Client: What is the target, and where does the binder sit?

Consultant: It is a coiled-coil protein from Legionella, possibly just one domain of it. The site runs across several of its helices and takes in some loop residues.

Client: The target sequence is: MVNDDQQEPELFLNLMESDAQLNIVNLDSKLENMAAEVQQKLAVTAEGEALVLPLQTLLSEINKARESIRGLVSMVLEEGVTKESFQQQNKEQLEQFNDVILQAVNNLDAVKQRFDEMQ

My starting design, a 77-residue minibinder, is: MSKRIRELIEEFIDELIAKLLRLRELVKKLIDVLSSDEEGVKKYAKLISELIEDIAELAEEYAERFEEVAEEEAAES

This is the structural model for those sequences.
């Protein structure tokens, strides 16, 4: 019964310290709070105002970042990073993670450019 | 009032982009050492973990500042 639903596999980023699992959960919680603040601002922003589209895009990118981070955690938690067979599979997944992060950077830069144009 | 919110969001985006680009660089370095250098894997995993904490602190700081400015704008209107 070692594979029940209460097993917490070792986090990829927690190879050295037990607190890295808390850091990832903490990051997800903090991004959730930021997304909630953005959503609350949207709820009181009149339709048609210049802020609506940039805030909607920012909210989408925050939630995408949360999904990517949870994906990184899920990838690492399953097998750990020091296993030889795990190392090859994780390389391809880490390359995919980097592509997603670069896309997020490009999208965030576009949101910033929209805010700059509102000046 | 909405100018203050826009400025906070732009600052958050700037800092978040910088940290995401650094995260990507650290993950690239991790990929380079993944199959051959266990000490390198530990090094970059630790740096990535520290950066994850930095991003969490950034999000916390800006969520608090965003909430404060939004509450001030609501009270003034």
């Amino acid at each position: 019964m070692v594979n029940d639903d209460q097993q917490e596999p070792e986090l990829f980023l927690n190879l050295m310290e037990s607190d890295a699992q808390l850091n990832i959960v903490n990051l997800d919680s903090k991004l959730e709070n930021m997304a909630a603040e953005v959503q609350q601002k949207l709820a009181v922003t009149a339709e048609g105002e210049a802020l609506v589209l940039p805030l909607q895009t920012l909210l989408s990118e925050i939630n995408k970042a949360r999904e990517s981070i949870r994906g990184l955690v899920s990838m690492v938690l399953e097998e750990g990073v020091t296993k030889e067979s795990f190392q090859q599979q994780n390389k391809e997944q880490l390359e995919q993670f980097n592509d997603v992060i670069l896309q997020a950077v490009n999208n965030l830069d576009a949101v910033k450019q929209r805010f700059d144009e509102m000046q | 009032m909405s100018k203050r919110i826009r400025e906070l969001i732009e600052e958050f985006i700037d800092e978040l982009i910088a940290k995401l680009l650094r995260l990507r660089e650290l993950v690239k370095k991790l990929i380079d050492v993944l199959s051959s250098d266990e000490e390198g894997v530990k090094k970059y995993a630790k740096l990535i973990s520290e950066l994850i904490e930095d991003i969490a602190e950034l999000a916390e700081e800006y969520a608090e500042r965003f909430e404060e400015v939004a509450e001030e704008e609501a009270a003034e209107s």

How should I read your answers?

Consultant: Every structure and effect here is computed, and none has experimental confirmation. Each mutant carries edits to the binder and is compared with the parent sequence, the best design so far.

Client: Take L20Y, L30N and L34D. Leu20 rests on target Ile101 and Val105, Leu30 on Leu94, and Leu34 on Asn90 and Lys91. I need a binder at least as good as the parent sequence. Does this mutant clear that bar?

Consultant: No, it is predicted to fall far short. The binder shifts. Tyr20 adds target Ala104 and Leu108, but Asn30 swaps Leu94 for Leu11, and Asp34 has no stable partner. Making two packing leucines polar probably loosens this end of the first helix.

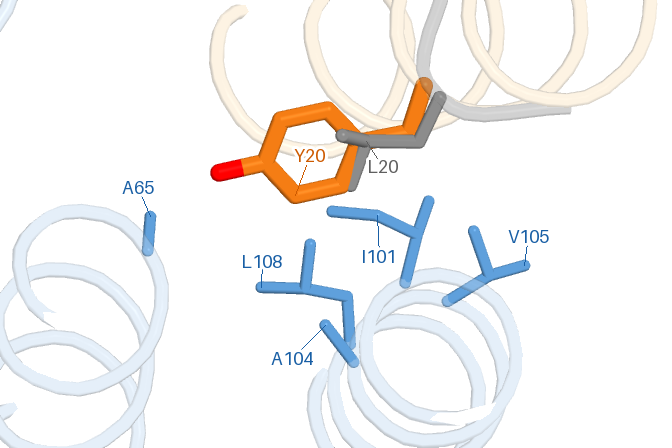
L20Y near target Ile101, Ala104, Val105 and Leu108, with the old side chain gray, the new one orange and target residues blue. The close-ups each come from a single predicted structure, whose polar contacts are dashed; only those that persist from model to model count as bonds in the text.

Client: Val27 touches target Leu94, Phe97 and Asn98, and Ile52 touches Ile24 and Leu27. Is there any binding benefit from V27A with I52L?

Consultant: None, the pair is a predicted liability. Ala27 keeps only target Phe97, and Leu52 only Leu27. Alanine may be too small to fill valine's space.

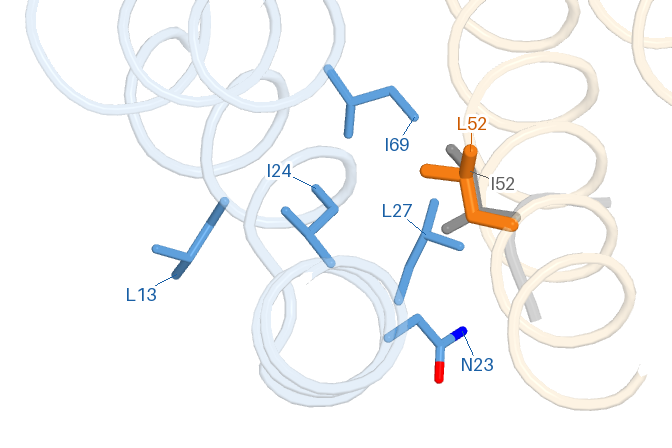
I52L near target Asn23, Ile24 and Leu27.

Client: Glu10 lies on target Phe115 near Asp116, Ile13 on Leu108 and Val111, and Ile52 on Ile24 and Leu27. Which direction does affinity move with E10Q, I13S and I52V?

Consultant: Downward, in the prediction. Gln10 just brushes target Asp116, Ser13 meets Lys112 instead, and Val52 loses Ile24. Lost hydrophobic packing likely outweighs any relief from separating like charges.

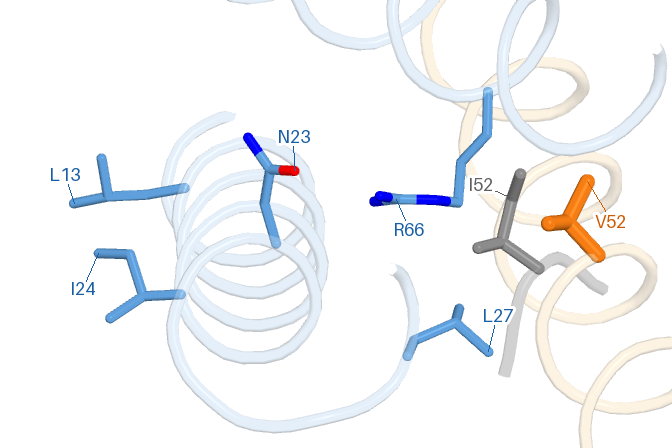
I52V near target Asn23, Ile24 and Leu27.

Client: Arg6 and Glu10 both lean on target Phe115, and Glu53 grazes Asn23. State how R6K, E10L and E53D alter the interaction.

Consultant: The modelled strength is essentially unaltered. Lys6 hydrogen-bonds to the backbone of target Phe115, Leu10 lies against Lys112, and Asp53 holds no lasting contact. Binder Ile52 also loses target Leu27, so gains and losses may cancel.

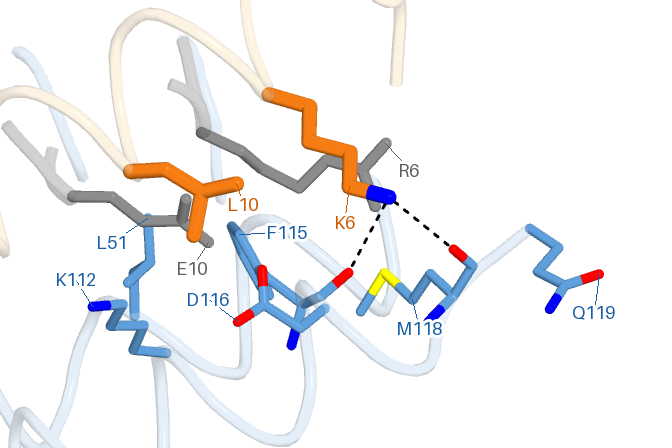
R6K and E10L near target Lys112, Phe115 and Asp116.

Client: Glu10 meets target Phe115, Ile13 meets Leu108 and Val111, and Lys46 skims Glu17. Do E10D, I13E and K46L do anything to binding?

Consultant: Yes, they greatly weaken predicted binding, and the binder cannot be placed reliably. A plausible cause is the charge on Glu13, which would be costly to bury among hydrophobic side chains.

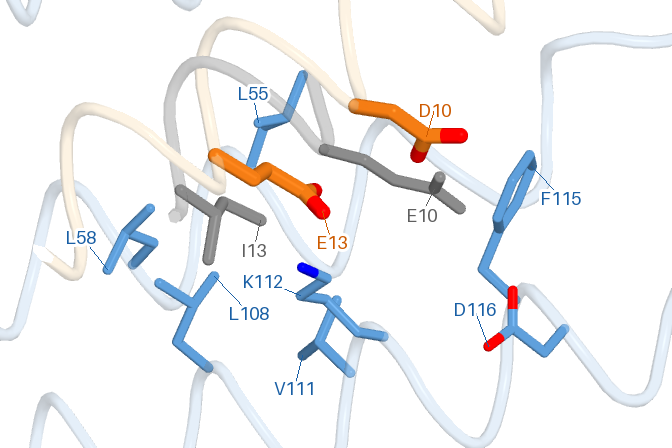
I13E and E10D near target Leu108, Val111, Phe115 and Asp116.

Client: Asp14 forms a salt bridge with target Lys112, Ile52 touches Ile24 and Leu27, and Glu60 rests on Lys30. Does a mutant with D14F, I52R and E60M at least equal the parent sequence?

Consultant: No, it is predicted to be far weaker, with no trustworthy pose. Removing the salt bridge and putting arginine on a hydrophobic patch could each contribute.

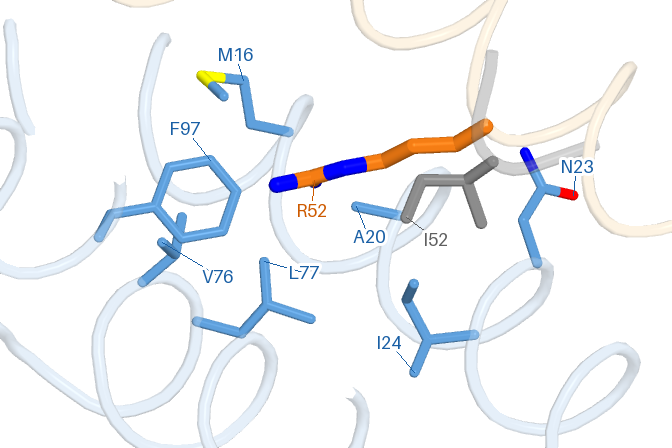
I52R near target Ala20, Asn23 and Ile24.

Client: Val27 sits against target Leu94, Phe97 and Asn98, Glu53 is just within reach of Asn23, and Phe66 covers Glu37, Val38 and Lys41. Any benefit from V27Q, E53Q and F66L?

Consultant: None, they are a large predicted liability. Gln27 hydrogen-bonds to target Asn98 but loses Phe97, Gln53 still grazes Asn23, and Leu66 reaches only Met34. The hydrogen bond apparently cannot repay the lost packing.

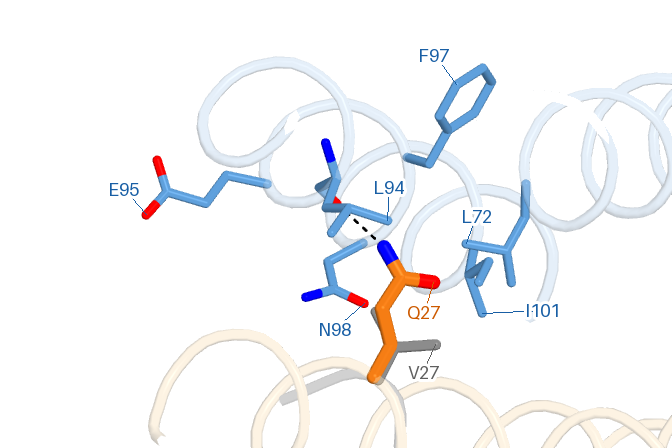
V27Q near target Leu94, Phe97 and Asn98.

Client: Val27 and Ile52 have those same partners, while Lys28 brushes target Asn98. Which way does affinity go with V27I, K28Q and I52L?

Consultant: It is expected to stay put. Ile27 retains all of valine's contacts, Gln28 remains marginal, and Leu52 touches target Leu27 and Ile62. Since I52L is tolerated here, V27A becomes the likelier cause of that earlier decline.

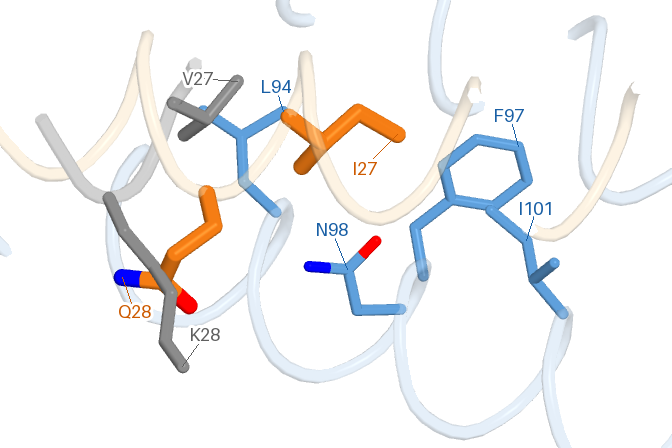
V27I and K28Q near target Leu94, Phe97 and Asn98.

Client: Leu20 contacts target Ile101 and Val105, and Lys42 has no regular partner. How do L20F and K42I alter the interaction?

Consultant: They leave its computed strength about the same, though the binder moves. Phe20 adds target Ala104 and Leu108, and Ile42 finds Phe12. Other contacts appear, while binder Ile52 leaves target Leu27. A ring at position 20 seems tolerable in this shifted arrangement.

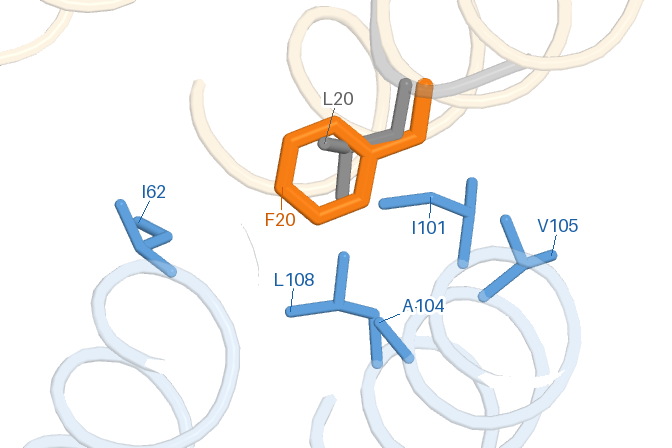
L20F near target Ile101, Ala104, Val105 and Leu108.

Client: Asp14 pairs with target Lys112, Leu30 touches Leu94, and Ser49 hydrogen-bonds to Asn23. Do D14R, L30E and S49A affect binding at all?

Consultant: Yes, predicted binding weakens sharply. Arg14 has no steady partner, Glu30 stays against target Leu94, and Ala49 touches Ala20 with a backbone hydrogen bond to Asn23. The likely costs are reversing the charge that faces Lys112 and pressing an acid against leucine.

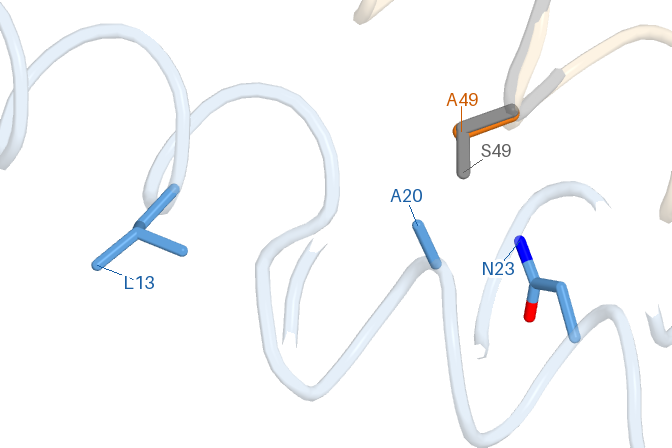
S49A near target Ala20 and Asn23.

Client: Ile13 lies on target Leu108 and Val111, and Leu20 on Ile101 and Val105. Does I13M with L20I meet the standard of the parent sequence?

Consultant: No, it is predicted to fall short. Met13 touches target Leu51, Leu108 and Lys112, and Ile20 adds Leu58. Elsewhere binder Leu23 gains target Ile62, while Ile17 loses Asp109 and Arg24 loses Leu102. These contacts don't clearly explain the decline.

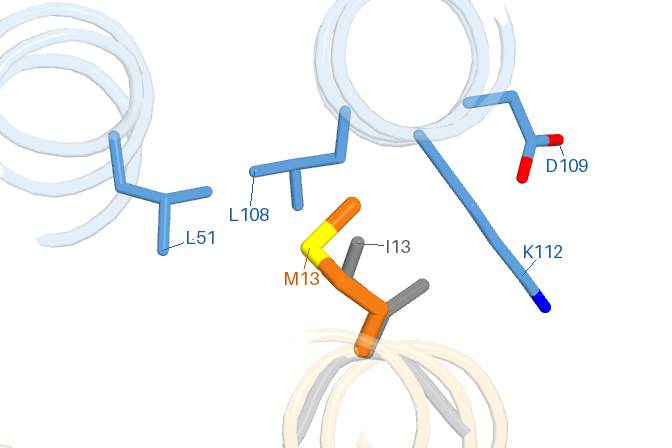
I13M near target Leu51, Leu108 and Lys112, with the old binder overlaid on the new pose.

Client: Ile9 rests on target Phe115, and Ile13 on Leu108 and Val111. Is anything gained from I9R with I13L?

Consultant: No, the predicted loss is large, and no dependable pose emerges. I suspect Arg9, which brings a charge to a hydrophobic contact, more than the conservative I13L.

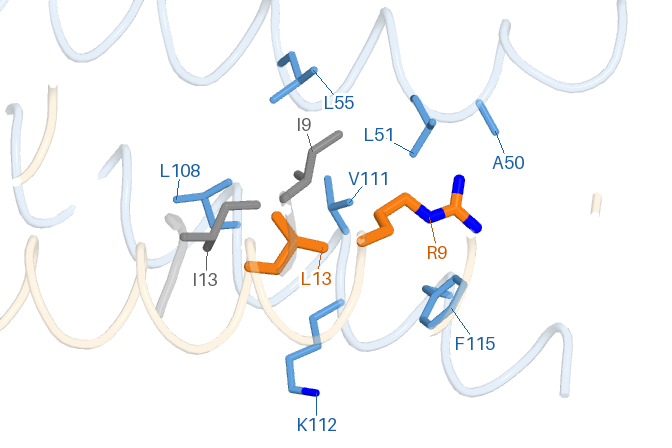
I13L and I9R near target Leu51, Leu108, Val111 and Phe115.

Client: Ile5 grazes target Lys41, Ile48 has no consistent contact, and Phe66 covers Glu37, Val38 and Lys41. Where does affinity head with I5M, I48L and F66K?

Consultant: Steeply downward, by prediction, with the binder's placement uncertain. Lys66 would remove the ring and bring positive charge near target Lys41, which may be the cause.

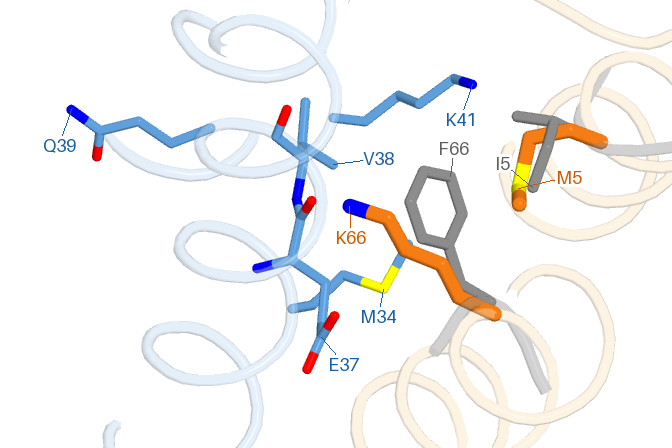
F66K and I5M near target Glu37, Val38 and Lys41, with the mutant overlaid on the earlier design's pose.

Client: Ile5 and Phe66 start from those same contacts, and Ser49 hydrogen-bonds to target Asn23. State how I5K, S49D and F66Y change the interaction.

Consultant: The predicted interaction is enhanced, so this mutant becomes the parent sequence. Tyr66 lies on target Leu42, Val44, Thr45 and Gly48 and hydrogen-bonds to Thr45, which Lys5 brushes. Asp49 forms salt bridges with target Arg66 and Arg70, and binder Ile52 also reaches Arg66. Tyrosine plausibly helps by combining a ring with a hydroxyl, though no edit is isolated.

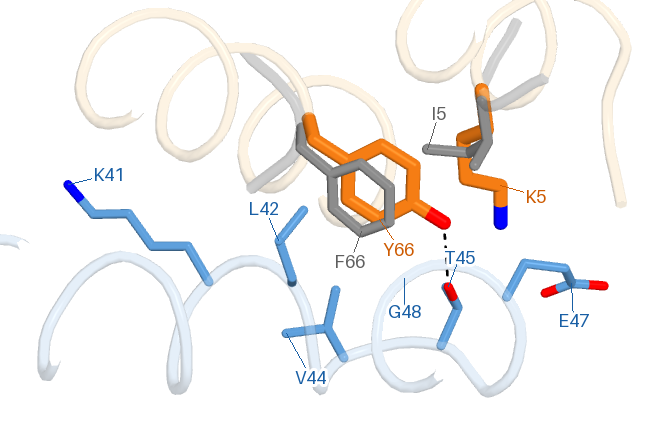
F66Y and I5K near target Leu42, Val44, Thr45 and Gly48, with the old binder overlaid on the new pose.

Client: Leu34 now touches target Leu72 and Lys91, and Asp37, in the binder's loop, skims Val81. Do L34W and D37N make any difference?

Consultant: Yes, they weaken modelled binding greatly. Trp34 moves to target Val76 and Phe86, and Asn37 has no stable contact. The binder shifts: Arg6 gains target Phe115, but Phe12, Leu20 and Leu23 lose target Leu55, Leu58 and Ile101, respectively. Tryptophan's bulk may pry the first helix out of place.

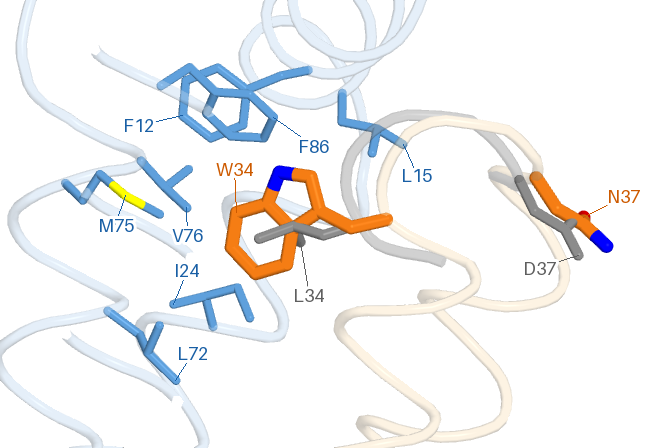
L34W and D37N near target Leu72, Val76 and Phe86, with the old binder overlaid on the new pose.

Client: Leu21 touches target Val105, and Ser35 brushes Val81. Is a mutant with L21N and S35E at least as good as the parent sequence?

Consultant: Yes, it is predicted to match it, so the parent sequence stays. Asn21 only grazes target Val105, and binder Leu23 loses target Ile101. Glu35 and Leu34 make backbone hydrogen bonds to target Gln87, perhaps compensating.

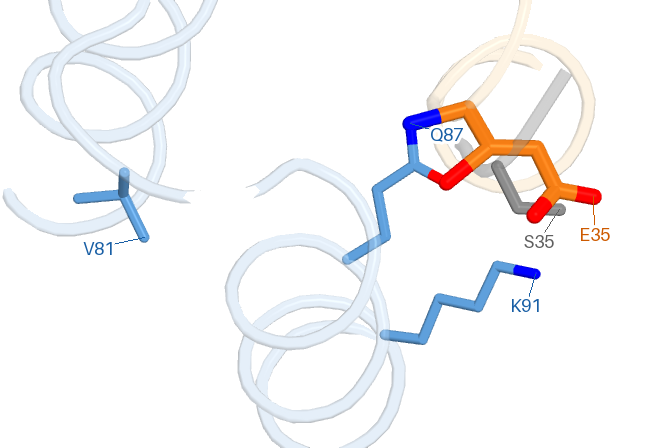
S35E near target Val81, Gln87 and Lys91.

Client: Asp49 has salt bridges to target Arg66 and Arg70, and Glu67 rests on Lys41. Any binding benefit from D49A with E67R?

Consultant: Yes, a predicted benefit, and both edits join the parent sequence. Ala49 gives up the salt bridges and sits on target Ile24, while Arg67 stays against Lys41. A small nonpolar side chain may fit better at 49, and those bridges appear dispensable. The contacts offer no reason for Arg67 to help.

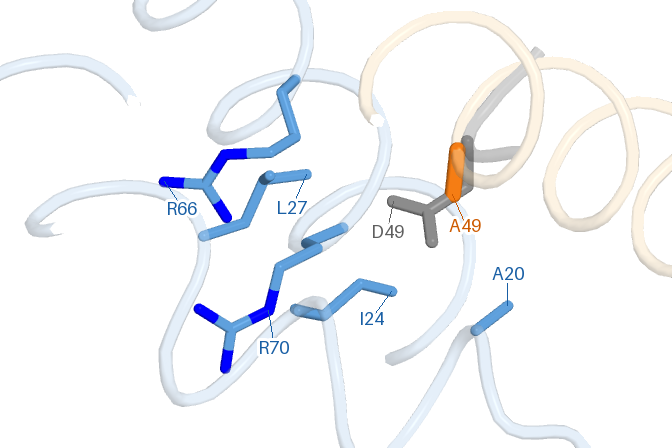
D49A near target Ile24, Arg66 and Arg70.

Client: Leu20 now meets target Leu58 and Val105. Tyr66 holds the patch around Thr45, and Arg67 touches Lys41. Which direction does affinity take with L20F, Y66R and R67L?

Consultant: It is predicted to drop a long way, with no reliable pose. L20F is tolerated in an earlier mutant, so suspicion falls on Y66R: every mutant lacking an aromatic ring at 66 fares badly.

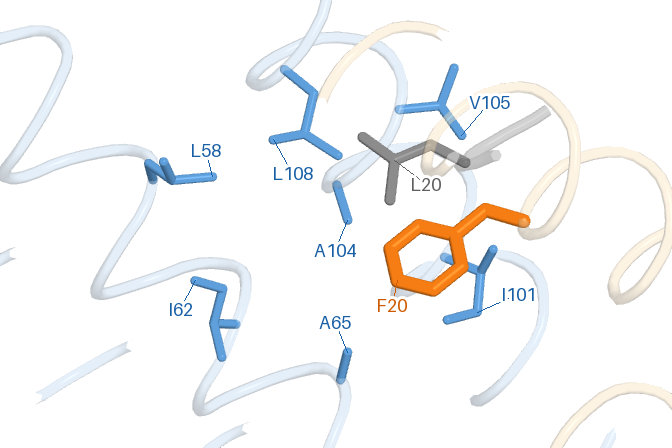
L20F near target Leu58, Ile101, Val105 and Leu108.

Client: Glu10 lies on target Lys112 near Asp116. Ile13 touches Leu51, Leu108, Val111 and Lys112, and Ala59 touches Met34. How do E10I, I13L and A59V alter the interaction?

Consultant: The computed interaction is enhanced, and these edits are kept. Ile10 spans target Lys112, Phe115 and Asp116, Leu13 retains all but Leu108, and Val59 stays on Met34. Binder Arg6 loses target Gln119, and Ile17 loses Val105. Better packing and less acid repulsion may contribute, but other mutants removing the charge at 10 show no gain, so the credit belongs to the combination.

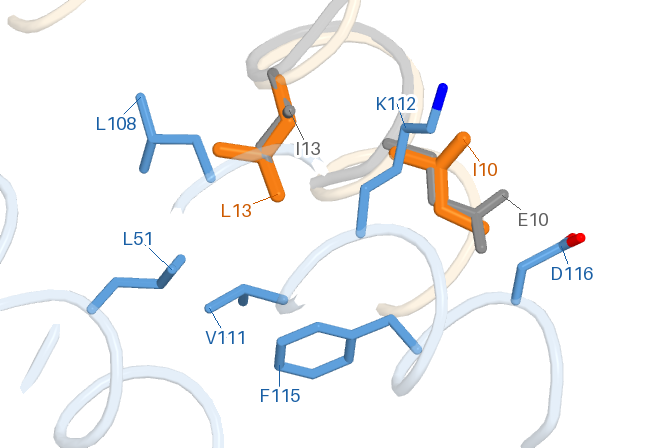
I13L and E10I near target Leu51, Val111, Lys112, Phe115 and Asp116.

Client: Which design is best overall?

Consultant: That last mutant, which differs from the start by I5K, E10I, I13L, S49A, A59V, F66Y and E67R. It has a confidently modelled interface and is predicted to bind far better than the starting design.

Its sequence is: MSKRKRELIIEFLDELIAKLLRLRELVKKLIDVLSSDEEGVKKYAKLIAELIEDIAELVEEYAERYREVAEEEAAES

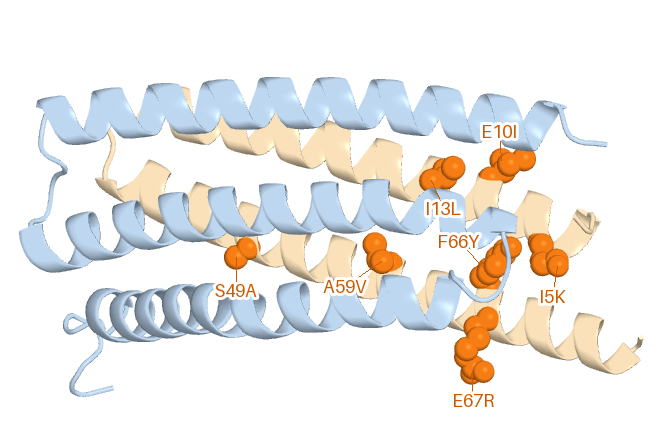
The whole final complex, with the target pale blue, the binder pale orange and side chains that differ from the start as orange spheres.

Client: So what does this target want from a binder?

Consultant: The predictions favor a continuous hydrophobic stripe along the binder's first helix. That means aliphatic side chains at 9, 10 and 13 around target Leu51, Val111 and Phe115, leucine at 20 against Leu58, Ile101 and Val105, and valine or isoleucine at 27 against Leu94 and Phe97. Leucines at 30 and 34 extend the stripe to target Ile69 and Leu72. Beside it, an acid at 14 pairs with target Lys112.

On the second helix, they favor alanine at 49 against target Ile24, isoleucine or leucine at 52 against Leu27, valine at 59 against Met34, and an aromatic at 66, preferably tyrosine reaching Thr45.

They disfavor charged or polar side chains at 9, 13, 27, 30, 34 and 52, alanine at 27, tryptophan at 34, and loss of the acid at 14 or the ring at 66. Because the edits come in groups, each single-position preference remains an inference.